# Shaping an antibody interface against Cas2

The target is the CRISPR-associated endoribonuclease Cas2 from Fibrobacter: MKYLVAFDISNSRRRGRMVKLCLATGFRVQKSVFESFLDSVQVASFENEAEKIIDPDTDSVRLYPIDARADEGVRIVGCGKRIENPAFKVL

The starting binder is an antibody Fv: VH: EVQLVESGGGLVQPGGSLRLSCAASEFIFSEYPMSWVRQAPGKGLEWVSVIAAKGPTKYADSVKGRFTISRDNSKNTLYLQMNSLRAEDTGVYYCARLDVSYFDYWGQGTLVTVSS VL: DIQMTQSPSSLSASVGDRVTITCQASQDIDDLLNWYQQKPGKAPKLLIFDANTLQTGVPSRFSASGSGTDFTFTISSLQPEDIATYYCHQGLRMPLTFGQGTRLEIK

Computed backbone of the complex, before any changes:
Amino acid sequence: MKYLVAFDISNSRRRGRMVKLCLATGFRVQKSVFESFLDSVQVASFENEAEKIIDPDTDSVRLYPIDARADEGVRIVGCGKRIENPAFKVL
Amino acid sequence: EVQLVESGGGLVQPGGSLRLSCAASEFIFSEYPMSWVRQAPGKGLEWVSVIAAKGPTKYADSVKGRFTISRDNSKNTLYLQMNSLRAEDTGVYYCARLDVSYFDYWGQGTLVTVSS
Amino acid sequence: DIQMTQSPSSLSASVGDRVTITCQASQDIDDLLNWYQQKPGKAPKLLIFDANTLQTGVPSRFSASGSGTDFTFTISSLQPEDIATYYCHQGLRMPLTFGQGTRLEIK
Repeated sequence: MKYLVAFDISNSRRRGRMVKLCLATGFRVQKSVFESFLDSVQVASFENEAEKIIDPDTDSVRLYPIDARADEGVRIVGCGKRIENPAFKVL
Repeated sequence: EVQLVESGGGLVQPGGSLRLSCAASEFIFSEYPMSWVRQAPGKGLEWVSVIAAKGPTKYADSVKGRFTISRDNSKNTLYLQMNSLRAEDTGVYYCARLDVSYFDYWGQGTLVTVSS
Repeated sequence: DIQMTQSPSSLSASVGDRVTITCQASQDIDDLLNWYQQKPGKAPKLLIFDANTLQTGVPSRFSASGSGTDFTFTISSLQPEDIATYYCHQGLRMPLTFGQGTRLEIK
């Protein structure tokens, strides 16, 4: 299943370790946002490893499950890219 | 020191197929994303594909649907299956290790020539 | 896709000269900009990552700076062994794009 993994980690060393963890199962889409591909066992493993990396007093990691319907509805706005409008695709 | 050794390049006709291999040693291969980067003769570097340590893949638009990246972590080997080859696919293909955001180690490259 | 534009495309300089190469990203890539050296007939070699961090074993005459969209690579005193093509590369998002390269020659 696809997950959007977003983290807020100010310490450079811990942030680098989190990026390395995310790159095992996915790819970066924003500086601190990854699309990761995890089954239920891999989600549990990811959470366990993330707990070893973060400082729970200052850091956070969020995993948002993205099912097939949600993934098809993703809209992207950015420099040099066309905006895909889901209304055109639904018509 | 990290070592990456590519093989499987050669001369092939347009529409043909070729499979590249990259033998990795001196690091824990299963922990790193791996990539193919190519260079046409006299041209710059072009990213081709990446495979995450645990299997997810991405491709450049120019090769999507024709090329397949894969890995065998038990053999420390990265692969690139190239189908429906075109003249513009001609170049040196490098195996590279991705560490966070950069390619820290590169193989020597293997030459692929697509020509009638 | 993030486009990377290097300047100049080629350049000749004398031993001992200060050499400067620039790289511009079409989008903000923060500090995720890397520099590679490729000597004739050889594979690329990482010199500088994350805008300004030297890779282990890289001579101190190499340096770089920048953030956002504008980046600079400098050789403080050019040596004969620095004849190469230099590439910038963004590590933020797929496709991981390179600049077109800067060919450096010694006069």

At the outset, VH meets a Cas2 helix around Leu23, VL lies near Val29 and Lys31, and both chains touch Phe27 on a strand between them. Binder residues carry a VH or VL label, and unlabelled residues belong to Cas2. Numbering is sequential along each chain.

All structures and binding outcomes here are computed, not measured. Each candidate alters the baseline, the best design so far.

## Around the Phe27 strand

Candidate 1 combines VH Val100Thr and VL Leu92Ser, whose original residues touch Val19 and Lys31, respectively. Is it predicted to bind worse than the baseline?

Result: No, about the same, so the baseline stays. VH Thr100, similar in shape to valine, still meets Val19. VL Ser92 only grazes the strand, while VL Leu32 picks up Arg28.

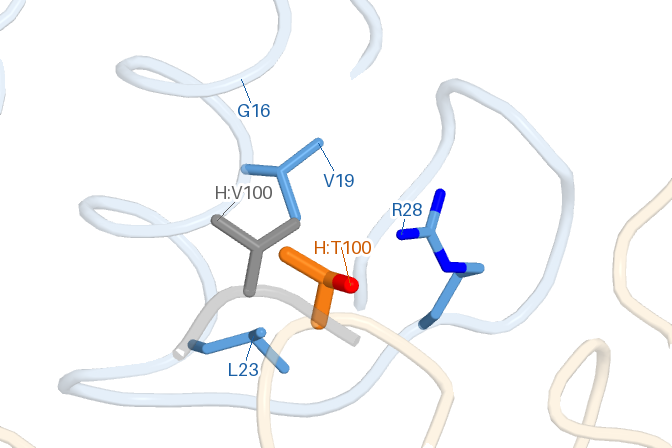
VH Val100Thr near Val19 and Leu23, with the old side chain gray, the new one orange and target residues blue. Only one of the repeated predictions is pictured each time, with dashes for its possible hydrogen bonds; only those that persist from model to model count as bonds in the text.

Candidate 2 makes VH Lys58Gln and VL Met94Leu, both at positions resting against Phe27. Is predicted binding up, down or flat?

Result: Up, by a wide margin, and both changes carry forward. Both retain Phe27, and VH Gln58 also touches Ile83 and hydrogen-bonds to the Glu84 backbone. Nearby VH residues gain Phe88 and Lys89. Engaging this C-terminal loop probably helps, though the changes are not separated here.

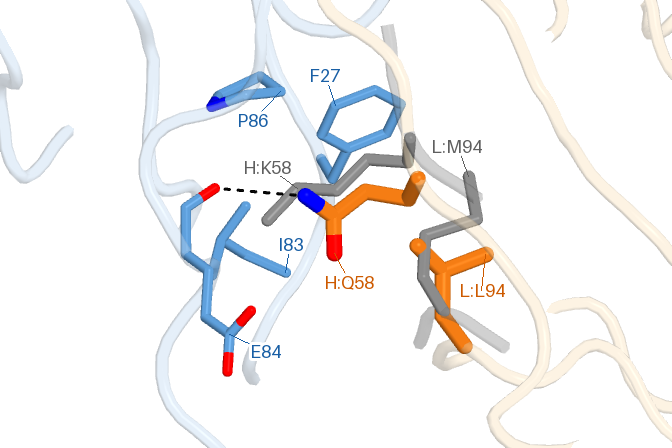
VH Lys58Gln and VL Met94Leu with Phe27, Ile83 and Glu84.

Candidate 3 pairs VH Pro33Tyr, at a Leu23 contact, with VH Ala52Pro, at a Phe27 contact. Does this compromise recognition?

Result: Yes, modelled recognition suffers, and the pair is dropped. VH Tyr33 reaches Ala24, Phe27 and the Gly26 backbone, but the pose shifts and VH Ala53 loses Ala24. That displacement may outweigh the gains.

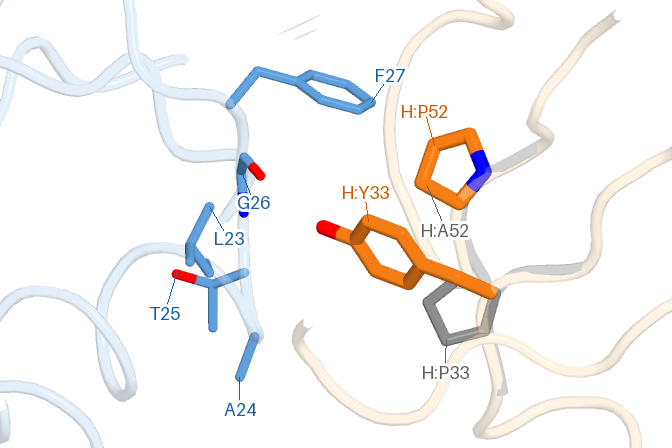
VH Pro33Tyr and VH Ala52Pro beside Leu23 through Phe27, with the old binder laid onto the new pose.

Candidate 4 carries VH Pro56Val and VL Arg93Pro. The original proline touches Thr25, Phe27, Phe37, Pro86 and Phe88, and the arginine touches Val29. Which way does predicted binding move?

Result: Neither way, and the baseline stands. VH Val56 keeps Phe27 and Phe37, perhaps the contacts that matter most there, while VL Pro93 only brushes Arg28 and Val29.

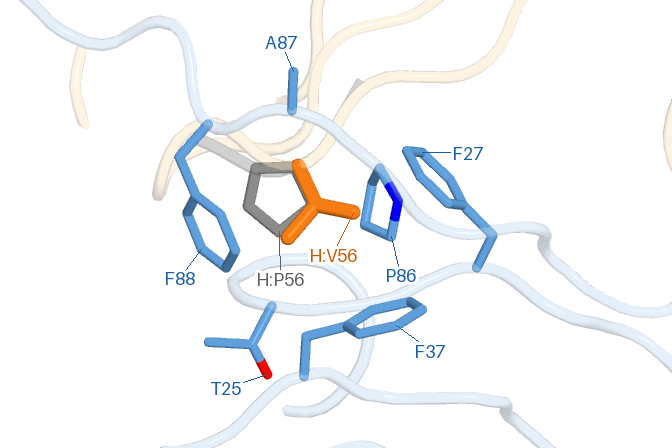
VH Pro56Val among Thr25, Phe27, Phe37 and Phe88.

Candidate 5, VL Leu32Gln, replaces a leucine that skims Arg28. Is it expected to be a worse binder?

Result: Yes, so the leucine stays. VL Gln32 hydrogen-bonds to Arg28, but the VL Leu92 backbone loses its bond to that residue, and VH Gly55 loses its bond to Lys89. The new bond apparently fails to repay those losses.

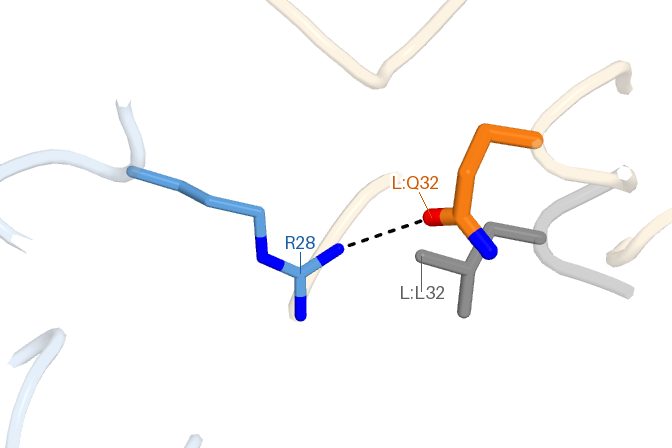
VL Leu32Gln next to Arg28.

Candidate 6 joins VH Gln58Trp with VH Asp99Gln. The original glutamine engages Phe27, Ile83 and Glu84, and the aspartate just reaches Lys20. Up, down or flat?

Result: Predicted binding is sharply down, and neither change is kept. The binder cannot be placed reliably, so contacts offer no explanation. Tryptophan may be too bulky here, but either change could be responsible.

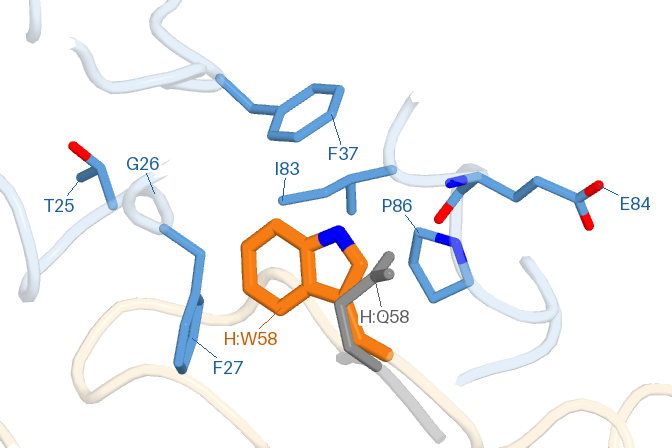
VH Gln58Trp with Phe27, Phe37, Ile83 and Glu84.

## The VL loops near Val29 and Lys31

Candidate 7, VL Asp28Thr, replaces a salt-bridge partner of Lys31. Is recognition compromised?

Result: No, predicted recognition is unaffected, and the baseline holds. VL Thr28 makes no lasting contact. Neighboring VL Asp30 and VL Asp31 may supply enough negative charge for Lys31.

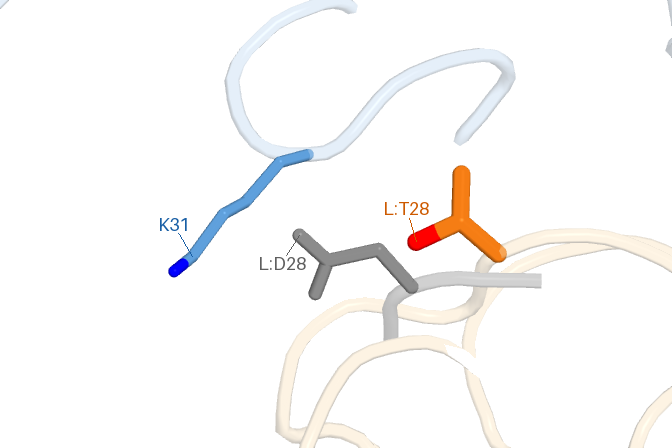
VL Asp28Thr beside Lys31.

Candidate 8 makes VL Arg93Tyr, where the arginine rests on Val29. In which direction does computed binding go?

Result: Upward, making this the baseline. VL Tyr93 lies along Arg28, Val29 and Gln30, and VH Val100 gains Leu23. A broad, uncharged ring plausibly suits this positively charged stretch better than arginine does.

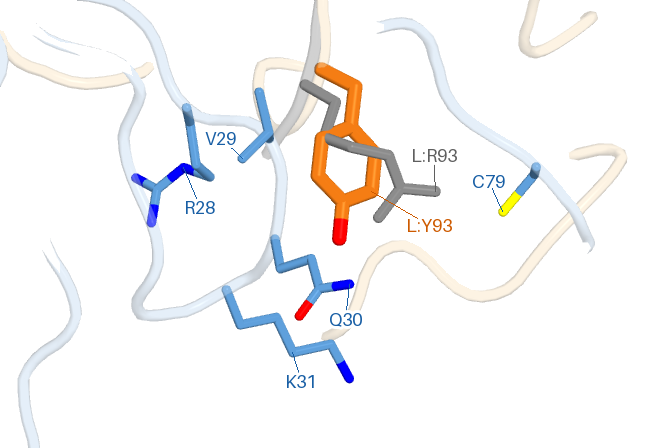
VL Arg93Tyr with Arg28, Val29 and Gln30.

Candidate 9 combines VH Ala53Trp, at an Ala24 contact, with VL Tyr93Met, replacing that ring on the strand. Is it predicted to bind worse?

Result: Yes, and both changes are discarded. VH Trp53 keeps Ala24 and adds a backbone hydrogen bond to it, but VL Met93 makes only glancing contact, and VH contacts with Phe88 and Lys89 are lost. Either the missing ring or the added bulk could be costly.

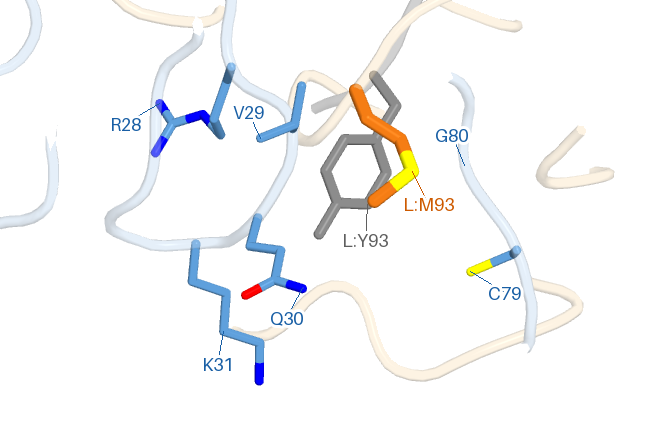
VL Tyr93Met near Arg28, Val29, Cys79 and Gly80.

## The helix and the edges of the site

Candidate 10 is VH Val100Gln, in CDR-H3, where the valine now touches Lys20 and Leu23. Is predicted binding up, down or flat?

Result: Up, and the change is kept. VH Gln100 spans Gly16, Val19 and Lys20, and CDR-H2 gains contacts while VL sheds some. Since the shorter threonine brings no gain in candidate 1, reach may matter more than polarity alone.

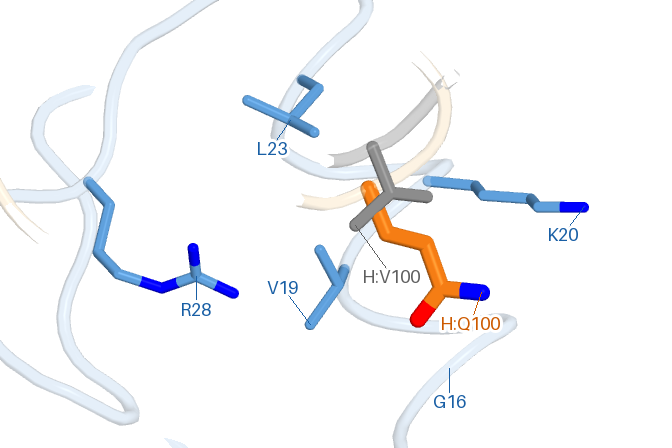
VH Val100Gln against Gly16, Val19, Lys20 and Leu23.

Candidate 11 introduces VL Thr53Asn and VL Leu96Trp, at positions without stable target contact. Does recognition suffer?

Result: No, modelled recognition improves, and both join the baseline. Neither new residue holds onto Cas2. Elsewhere, VH Leu98 gains Leu23, VL Leu32 gains Arg28, and VL Tyr93 trades Val29 for Gly80. The effect seems indirect and cannot be assigned to either change.

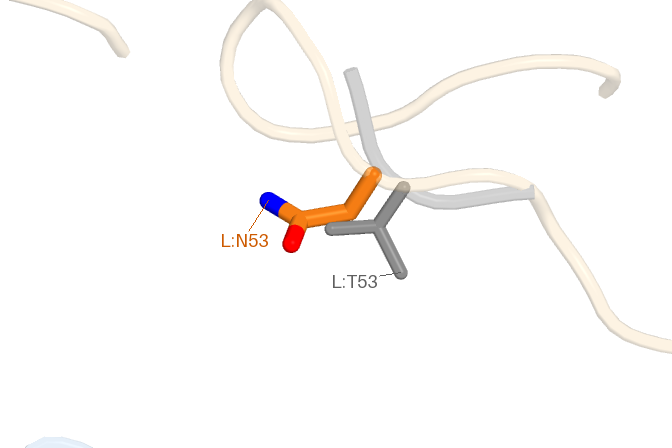
VL Thr53Asn, with no target residue close enough to draw.

## CDR-H2 and its neighbors

Candidate 12 makes VH Ala52Pro alone, where the alanine touches Phe27. Which way does predicted binding move?

Result: Steeply downward, so alanine stays. VH Pro52 still meets Phe27, but the pose shifts, VH Lys54 loses its packing against Ala24 and Thr25, and VH Pro56 loses Thr25. Proline's constrained backbone probably distorts the loop, consistent with candidate 3.

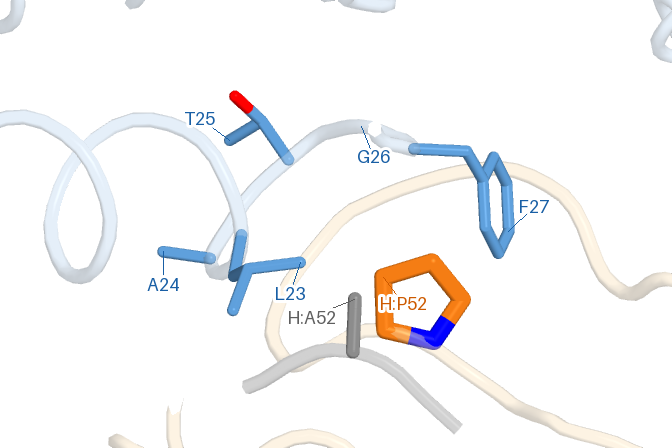
VH Ala52Pro beside Ala24, Thr25 and Phe27.

Candidate 13 isolates VH Pro56Val, with the proline now against Thr25, Phe27 and Phe37. Is this a worse binder?

Result: No, it is predicted to bind about the same, and the baseline is unchanged. Valine preserves those contacts, suggesting that either compact, nonpolar side chain fits.

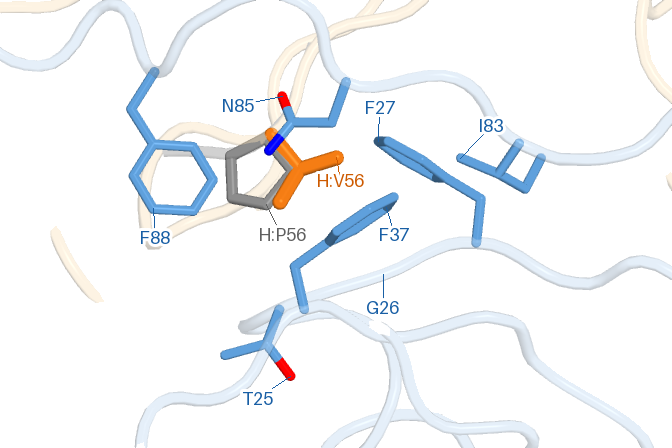
VH Pro56Val with Thr25, Phe27 and Phe37.

Candidate 14, VH Gln58Lys, restores the starting residue where glutamine touches Phe27 and Ile83 and bonds to the Glu84 backbone. Up, down or flat?

Result: Predicted binding is down, so glutamine remains. Lysine keeps the packing but loses the hydrogen bond, which suggests that this bond contributes to candidate 2's gain.

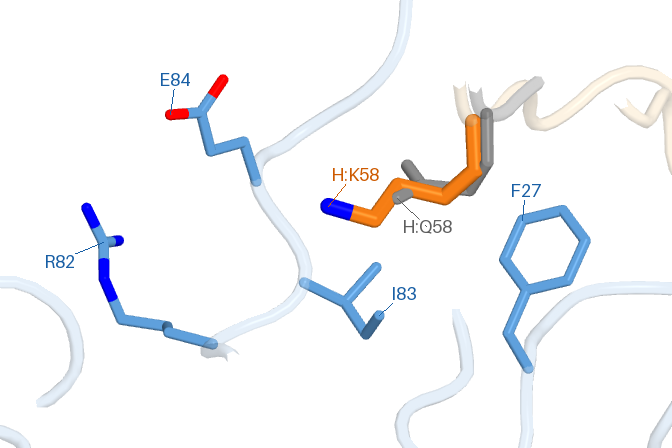
VH Gln58Lys near Phe27, Ile83 and Glu84.

Candidate 15, VH Ala53Thr, alters a residue resting on Ala24. Does it compromise recognition?

Result: No, computed recognition is unaffected, and the baseline stays. Threonine keeps Ala24 and adds a backbone hydrogen bond with Leu23, to no evident benefit.

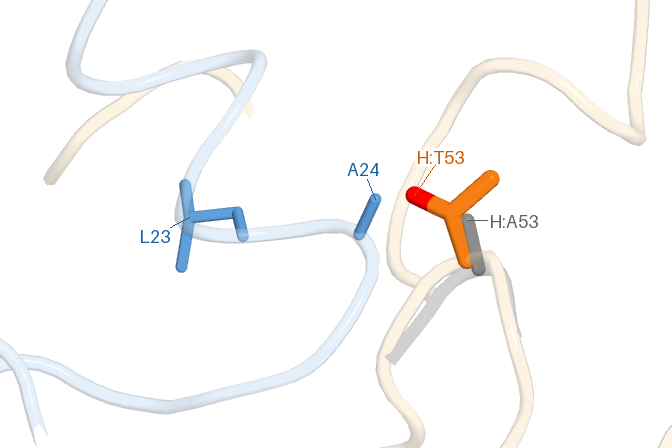
VH Ala53Thr beside Leu23 and Ala24.

Candidate 16 is VH Lys54Arg. The lysine lies against Ala24 and Thr25, its backbone bonded to that of Ala24. Where does predicted binding go?

Result: It holds level, and lysine stays. Arginine loses the packing but keeps the backbone bond, which may be this position's main contribution.

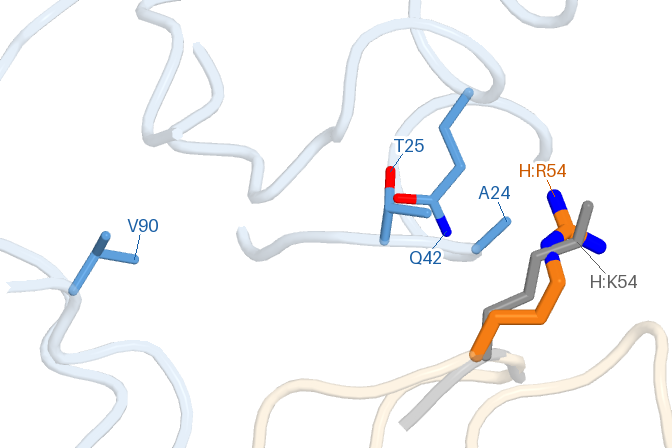
VH Lys54Arg with Ala24, Thr25, Gln42 and Val90.

Candidate 17 pairs VH Gly55Ile with VL Leu94Gly. The original glycine brushes Ala24, Phe88 and Val90, and the leucine sits against Phe27. Is it expected to bind worse?

Result: Yes, far worse, and the pair is dropped. VL Gly94 leaves Phe27, and VH Ile55 only grazes Asn85. VH Lys54 loses its packing, and VH Gln58 loses its bond to Glu84. Uncovering Phe27 and crowding the VH loop are both plausible causes.

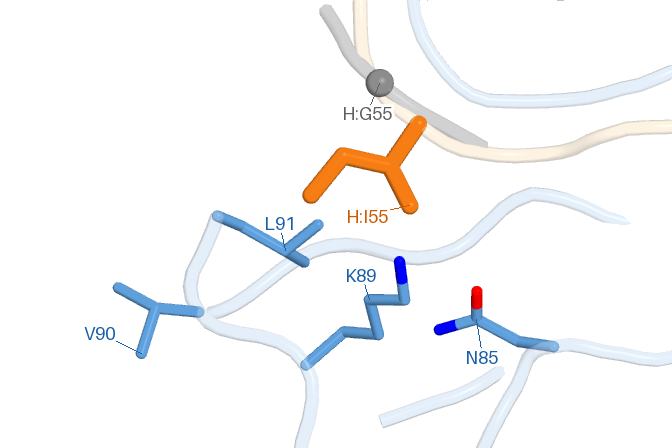
VH Gly55Ile near Asn85, Lys89, Val90 and Leu91.

## The whole interface

The best design overall is candidate 11: VH: EVQLVESGGGLVQPGGSLRLSCAASEFIFSEYPMSWVRQAPGKGLEWVSVIAAKGPTQYADSVKGRFTISRDNSKNTLYLQMNSLRAEDTGVYYCARLDQSYFDYWGQGTLVTVSS VL: DIQMTQSPSSLSASVGDRVTITCQASQDIDDLLNWYQQKPGKAPKLLIFDANNLQTGVPSRFSASGSGTDFTFTISSLQPEDIATYYCHQGLYLPWTFGQGTRLEIK

It carries VH Lys58Gln, VH Val100Gln, VL Thr53Asn, VL Arg93Tyr, VL Met94Leu and VL Leu96Trp. It is predicted to bind far better than the start, with a confidently modelled interface.

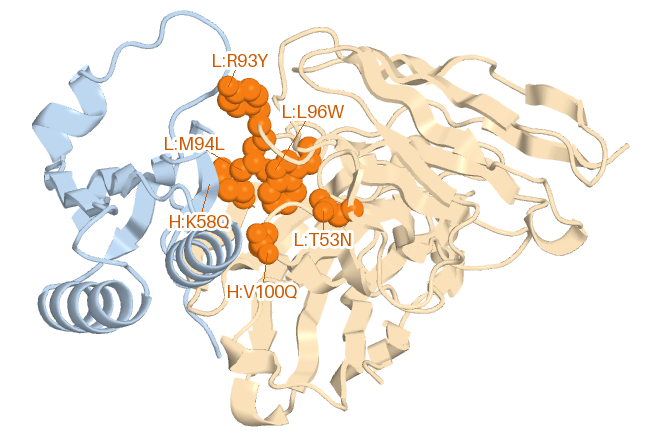
The final complex, with Cas2 pale blue, the binder pale orange and side chains that differ from the start as orange spheres.

The predictions favor a nonpolar surround for Phe27, built from VH Val50, VH Ala52, proline or valine at VH 56, and VL Leu94. They prefer glutamine at VH 58 to bond with the Glu84 backbone, glutamine at VH 100 to reach along the helix, and tyrosine at VL 93, which ends up against Cys79 and Gly80. Acidic VL Asp30 and VL Asp31 pair with Lys31, while VL Asn53 and VL Trp96 are supported only as a pair.

The predictions disfavor proline at VH 52, lysine at VH 58 and glutamine at VL 32. Paired changes also argue for caution with bulky residues at VH 53, VH 55 and VH 58, and with removing the side chain at VL 94. They favor keeping CDR-H2 seated against Ala24, Thr25 and Phe27 over adding contacts that disturb it.